A phenylalanine on one of the target's helices lies at the centre of this site, with a methionine and an arginine among its neighbours at the interface. The target is a DUF2384 domain-containing protein from Gammaproteobacteria, and the binder is a 112-residue nanobody, numbered sequentially rather than by an antibody scheme.

Target sequence: MADNDMTGIERTAIEWLETMRAEDRWNLTMDEMCVLLAASKDQYKTWLELASDEVDFELDEDTLMRASLLAGVHKALALTSPSGQEYAFFNRASKASPFDGRTAKELLLDEPSIEQLFLVRNYFGSRM

Starting nanobody: EVQLVESGGGLVQAGGSLRLSCVASGITLKGRIVAWYRQPPGNERDWVATIFRSLKKEADSVKGRFTVSRDNAKNTLYLQMNSLEPEDTATYYCWDNEDDIWGQGTLVTVSS

Folding the sequences together gives this model.
């Protein structure tokens, strides 16, 4: 425990996101995850290789923000979804504005801007 | 325990400026994703601006007019609003992503 407690934050985030790509979770291709993270596939593969070797790496602040917002979306869904449905609700279509019949996945992939991420994060987050 | 308290709202004429403050207690804003949102009367909350480490982002509708900043020593988030338009009328909230904490809001009314 000589290392600081923040060691490997980026590695932990990437490892978690890779688990979220699973068909029974968010069901994202690697290309789709890279779109959400504003990263190239070569960068993502490199991060996975480094993670598998337990080597730390850094993410651009924009990519780390995106990863953190996605984690916030999951946390919000875990708190508000019926038990066992938190993964599926990311891919559940909603008639409510601004989804207009789209899933959170579709909405984010259609326009993967920071503004869209905050919109989705706010939609699932707690209310005042 | 944890609080975000907005202030600085008020009535201003179109073209005017306001500076909003959000003082945090119980959490440290440095290193967190923190943001301003606004809720126009009768509408949903909209994201306005965020700061994360050195990264600052603003919604397209306010880009060039609003500037987000943070004073770590005062644990305070700021929103400088210039060239205000009647469409900017809203209750403005600060928000913390990590703990999903909202302030109670400060009302900004922009008259024509």
């Amino acid at each position: 425990m000589a290392d600081n407690d923040m060691t490997g934050i980026e590695r932990t985030a990437i490892e978690w996101l890779e688990t979220m790509r699973a068909e029974d979770r968010w069901n994202l291709t690697m290309d789709e995850m890279c779109v959400l993270l504003a990263a190239s596939k070569d960068q993502y593969k490199t991060w996975l290789e480094l993670a598998s070797d337990e080597v730390d790496f850094e993410l651009d602040e924009d990519t780390l923000m995106r990863a953190s917002l996605l984690a916030g979306v999951h946390k919000a869904l875990a708190l508000t979804s019926p038990s066992g449905q938190e993964y599926a609700f990311f891919n559940r279509a909603s008639k409510a504005s601004p989804f207009d019949g789209r899933t959170a996945k579709e909405l984010l992939l259609d326009e993967p801007s920071i503004e869209q991420l905050f919109l989705v994060r706010n939609y699932f987050g707690s209310r005042m | 325990e944890v609080q975000l308290v907005e202030s600085g709202g008020g009535l201003v004429q179109a073209g005017g400026s306001l500076r909003l403050s959000c003082v945090a207690s119980g959490i440290t804003l440095k290193g967190r994703i923190v943001a301003w949102y606004r809720q126009p009367p009768g509408n949903e909350r909209d994201w306005v601006a965020t700061i994360f480490r050195s990264l600052k982002k603003e919604a397209d509708s306010v880009k060039g007019r609003f500037t987000v900043s943070r004073d770590n020593a005062k644990n305070t988030l700021y929103l400088q609003m210039n060239s205000l338009e009647p469409e900017d009328t809203a209750t403005y909230y600060c928000w913390d992503n990590e703990d999903d904490i909202w302030g109670q809001g400060t009302l900004v009314t922009v008259s024509s």

Nothing here is measured: the structures are predictions, and each effect comes from comparing how the modelled interfaces score.

That phenylalanine, F118, starts out surrounded by the nanobody's I33, W47, T50 and W95. CDR2 covers the target's E61 and M65, while CDR3 meets its R121. Each trial makes one swap in the current lead, which at first is the starting nanobody.

The first trial, S54P in CDR2, is predicted to impair binding severely. Serine hydrogen-bonds to the target's E61, whereas proline only rests against it. With neither a hydroxyl nor a backbone NH, proline has nothing to donate to a carboxylate, which probably accounts for the loss.

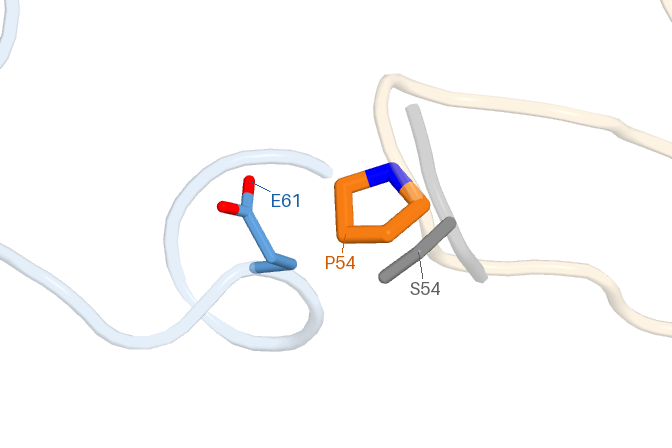
S54P beside the target's E61, with the old side chain in gray, the new one in orange and target residues in blue. These views use one predicted model apiece and draw its polar contacts as dashes; the discussion ignores those that don't recur across predictions.

With A35H in CDR1, the modelled interface deteriorates sharply. Alanine just grazes the target's F118, and the histidine variant cannot be placed on the target with confidence. There may be too little room here for a ring.

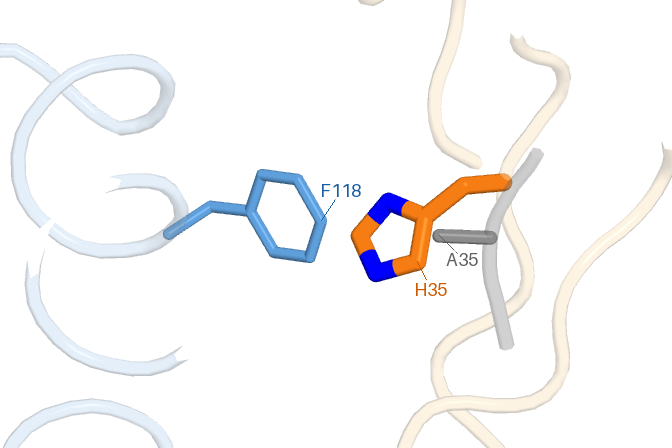
A35H and the target's F118.

N97H in CDR3 is predicted to improve binding. Asparagine hydrogen-bonds to the target's R121 through both backbone and side chain. Histidine keeps those bonds, adds one to the backbone of S68, and lies against S68, L69 and R121, although the nanobody's I33 loses touch with L69. A compact polar ring seems well suited to bridging these two target helices. This variant becomes the current lead.

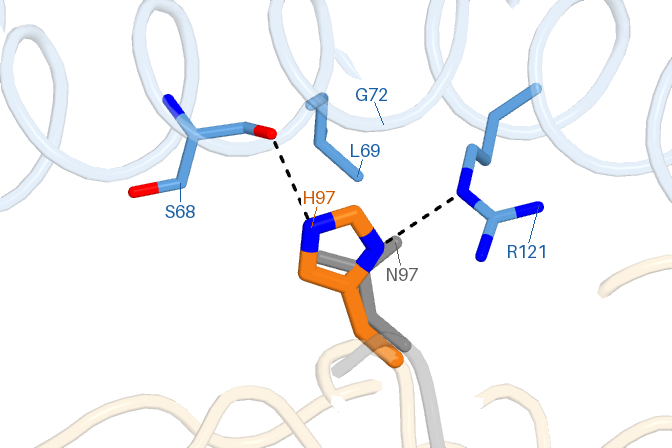
N97H among the target's S68, L69, G72 and R121.

D99A, also in CDR3, is predicted to be beneficial. Neither side chain makes steady contact with the target, so no direct interaction explains the gain. The nanobody's W102 now reaches the target's M128, perhaps because the loop settles differently. The swap is carried forward with H97 in the current lead.

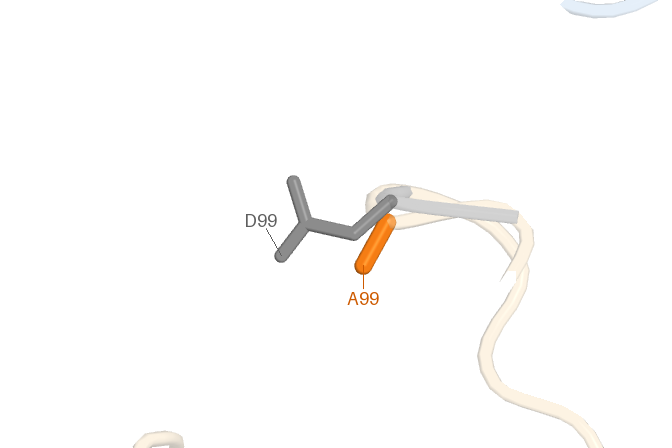
D99A, with no target residue near enough to be drawn.

L55Y in CDR2 makes the modelled interaction much weaker. Leucine nestles against the target's E61, D62 and M65. Tyrosine keeps the backbone hydrogen bond to E61 and the contacts with D62 and M65, but no longer packs against E61. The long, flat ring probably fits less snugly, and a hydrogen bond gained between the nanobody's Y37 and the backbone of F118 does not compensate.

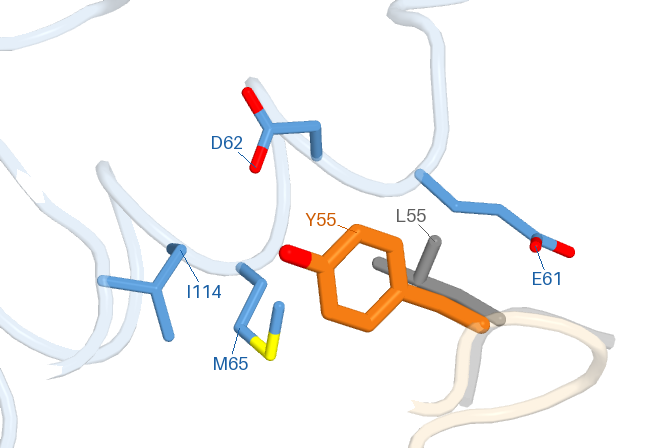
L55Y with the target's E61, D62, M65 and I114.

R53K in CDR2 is predicted to be neutral. Lysine lies along the target's E61 as arginine does, and preserves the positive charge beside this acidic patch. A salt bridge appears elsewhere, between the nanobody's E44 and the target's R127, without a net benefit. The current lead keeps R53.

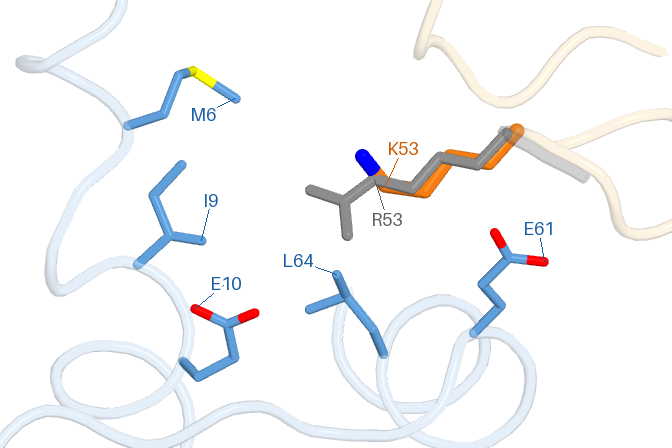
R53K near the target's M6, I9, E10, E61 and L64.

R53A, at the same position, is far inferior by the score. Where arginine leans on the target's E61, alanine leaves the model without a reliable binding arrangement. Since lysine is tolerated, length, positive charge or both appear to matter, though these swaps cannot separate the two.

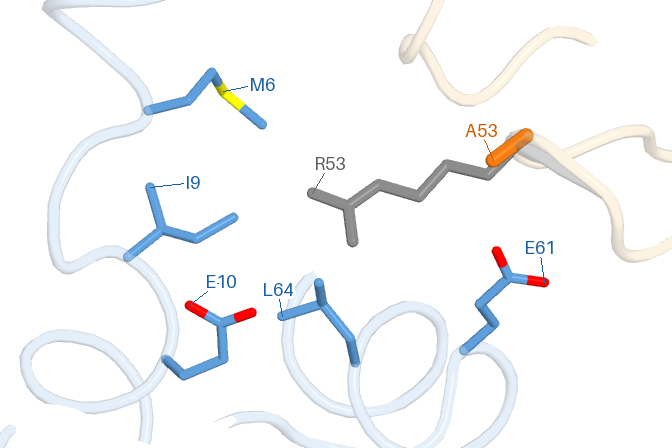
R53A laid onto the earlier design's pose, near the target's M6, E10, E61 and L64.

W95R in CDR3 is predicted to be strongly deleterious. Tryptophan presses against the target's F118 and R121, and with arginine the complex is no longer confidently predicted. The swap removes a broad aromatic face and would put a positive charge beside R121, either of which could be costly.

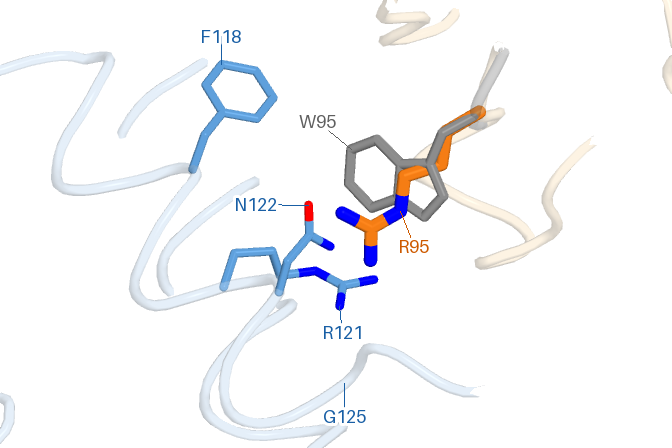
W95R laid onto the earlier design's pose, with the target's F118, R121, N122 and G125.

The modelled interface deteriorates badly with A35W in CDR1. Alanine's light touch on the target's F118 gives way to an uncertain placement of the nanobody, as it does with histidine. A polar ring and a largely hydrophobic one fare alike, which points to size as the likely problem.

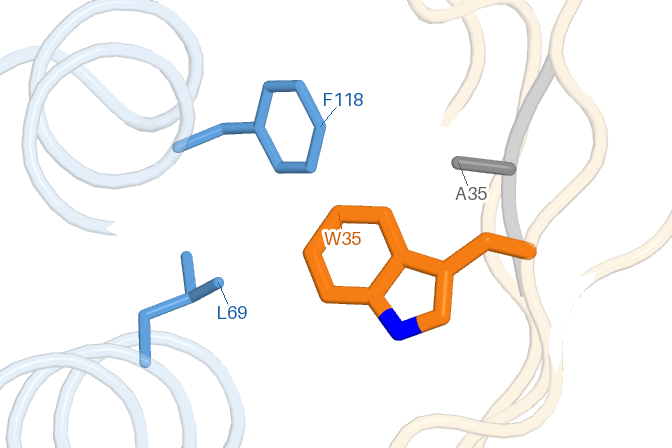
A35W beside the target's L69 and F118.

I33S in CDR1 is predicted to impair binding greatly. Isoleucine spans the target's M65 and F118, while serine only brushes M65. The nanobody's F52 also loses contact with E61, its L55 with D62, and its H97 gives up the backbone bond to R121. Shrinking this hydrophobic side chain seems to loosen the whole interface, despite a new salt bridge from R53 to the target's E10.

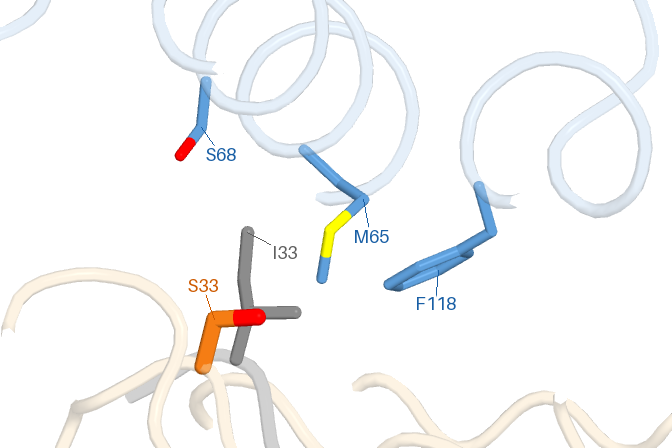
I33S with the target's M65, S68 and F118.

With D100V in CDR3, the modelled interaction gets much weaker. Aspartate forms a salt bridge with the target's R121. Valine cannot, and instead touches the target's M128, while the nanobody's W102 loses that contact. A small hydrophobic contact at the edge looks like a poor exchange for the charge pair.

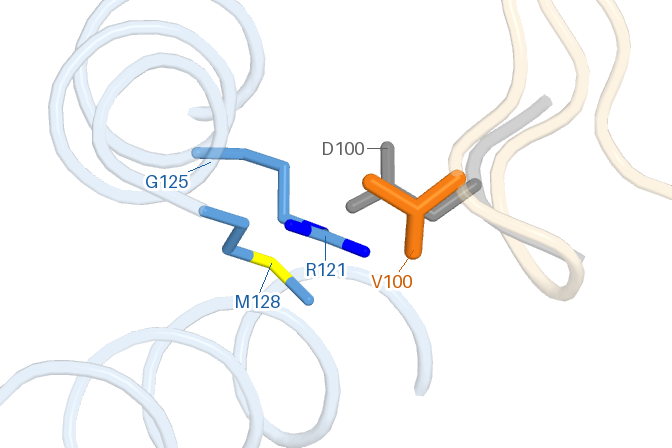
D100V near the target's R121, G125 and M128.

S54I in CDR2 is inferior by the score. In the current lead, serine hydrogen-bonds to the target's E61 through both its backbone and its side chain. Isoleucine loses these bonds and hardly reaches E61, though the nanobody's Y93 picks up contact with M128. Together with the proline result, this suggests that E61 needs a hydrogen-bond donor here.

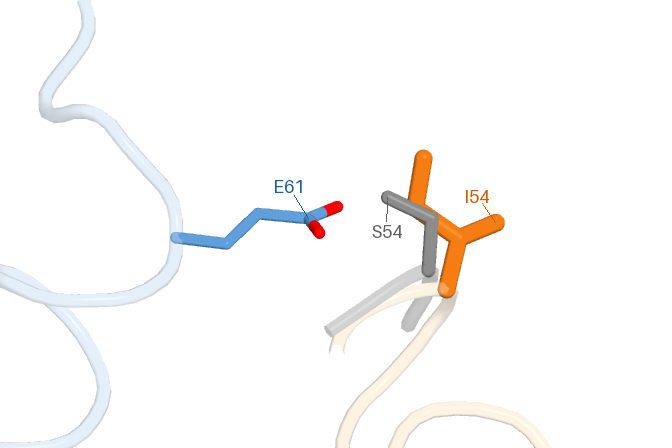
S54I beside the target's E61.

H97Y in CDR3 is predicted to be highly deleterious. Tyrosine still lies against the target's S68, L69 and R121, keeps the bond to the S68 backbone and adds one to the backbone of G72. However, histidine's hydrogen bonds to R121 vanish. The nanobody's Y37, W95 and W102 also lose their packing against N122, R121 and M128 respectively, so the longer side chain may be pushing the binder out of position.

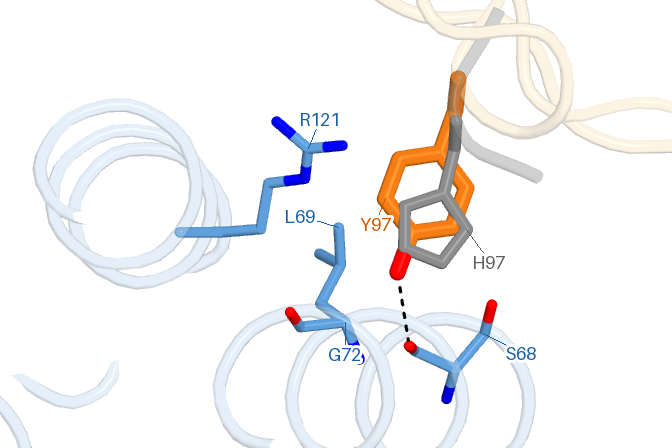
H97Y among the target's S68, L69, G72 and R121.

D100Q in CDR3 is predicted to impair binding. Glutamine replaces the salt bridge to the target's R121 with a hydrogen bond and touches K75. Around it, the nanobody's A35 and Y37 gain contact with F118 and E98 gains a backbone bond to K75, but W95 loses F118 and H97 loses its bonds to R121. The penalty is milder than with valine, suggesting that a neutral polar group only partly replaces the charge.

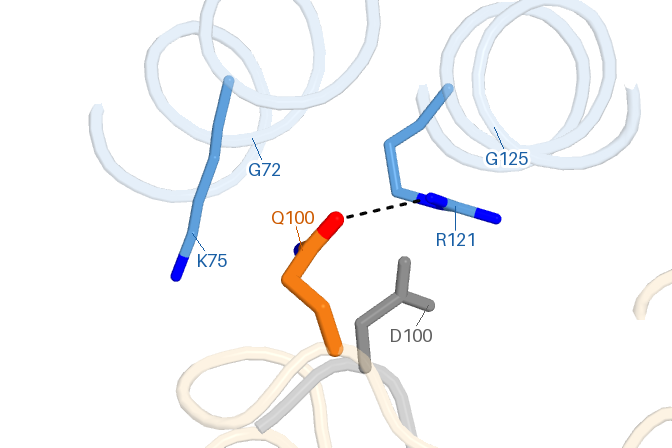
D100Q with the target's G72, K75, R121 and G125.

F52G in CDR2 leaves the design far inferior by the score. Phenylalanine covers the target's E61, L64 and M65, and with glycine the model finds no dependable docking position. Removing the ring probably uncovers this patch, and may also make the loop that grips E61 more flexible.

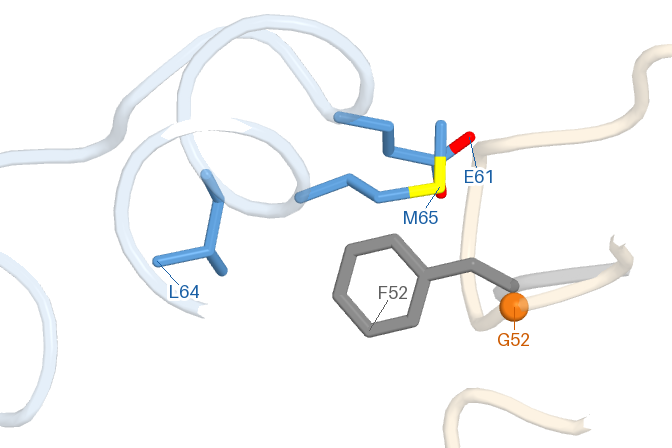
F52G laid onto the earlier design's pose, with the target's E61, L64 and M65.

H97F in CDR3 makes the modelled interaction markedly weaker. Phenylalanine contacts the target's S68, L69, G72 and R121 but makes none of histidine's hydrogen bonds, and the nanobody's W102 loses M128. Asparagine and histidine both bond to R121, while tyrosine and phenylalanine do not, so those bonds seem to matter more than aromatic bulk.

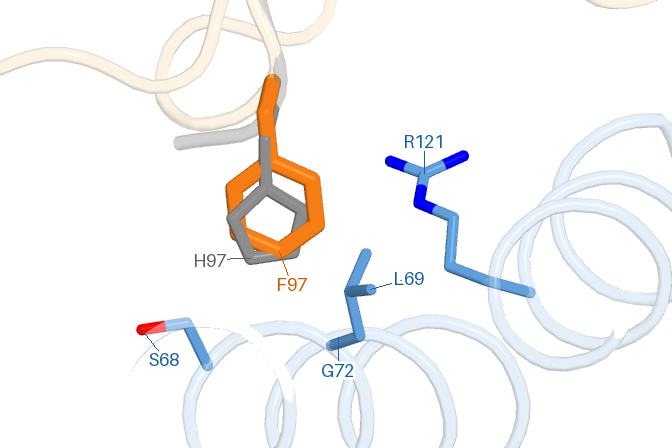
H97F among the target's S68, L69, G72 and R121.

The best design overall carries N97H and D99A. It is superior to the starting nanobody by the score, and its interface is predicted with confidence.

Final nanobody: EVQLVESGGGLVQAGGSLRLSCVASGITLKGRIVAWYRQPPGNERDWVATIFRSLKKEADSVKGRFTVSRDNAKNTLYLQMNSLEPEDTATYYCWDHEADIWGQGTLVTVSS

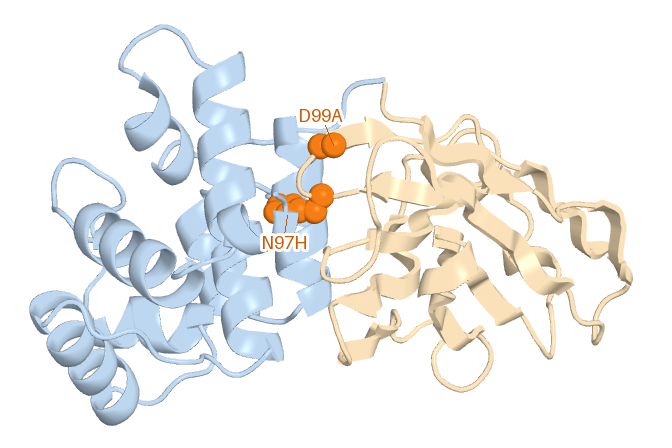
The final complex, with the target in pale blue, the nanobody in pale orange and the side chains that differ from the start as orange spheres.

The predictions favor a binder that covers the target's hydrophobic M65 and F118 closely, with I33 reaching both, an aromatic F52 over M65, and W95 over F118 and R121. The nanobody's W47 and T50 also line this patch, but are untested. Position 35 is best kept small, since both rings tried there disrupt the modelled complex.

On one flank, the target's E61 favors a small hydrogen-bond donor at 54, leucine over tyrosine at 55, and a long basic side chain at 53, whether arginine or lysine. On the other, its R121 favors a negative charge at 100 and histidine at 97, which bonds to R121 while reaching the backbone of S68. Alanine is preferred to aspartate at 99, apparently for indirect reasons. The changes to avoid, by these predictions, are shrinking the hydrophobic side chains, placing a positive charge at 95, and giving up the polar bonds to E61 or R121 in exchange for bulk or peripheral contacts.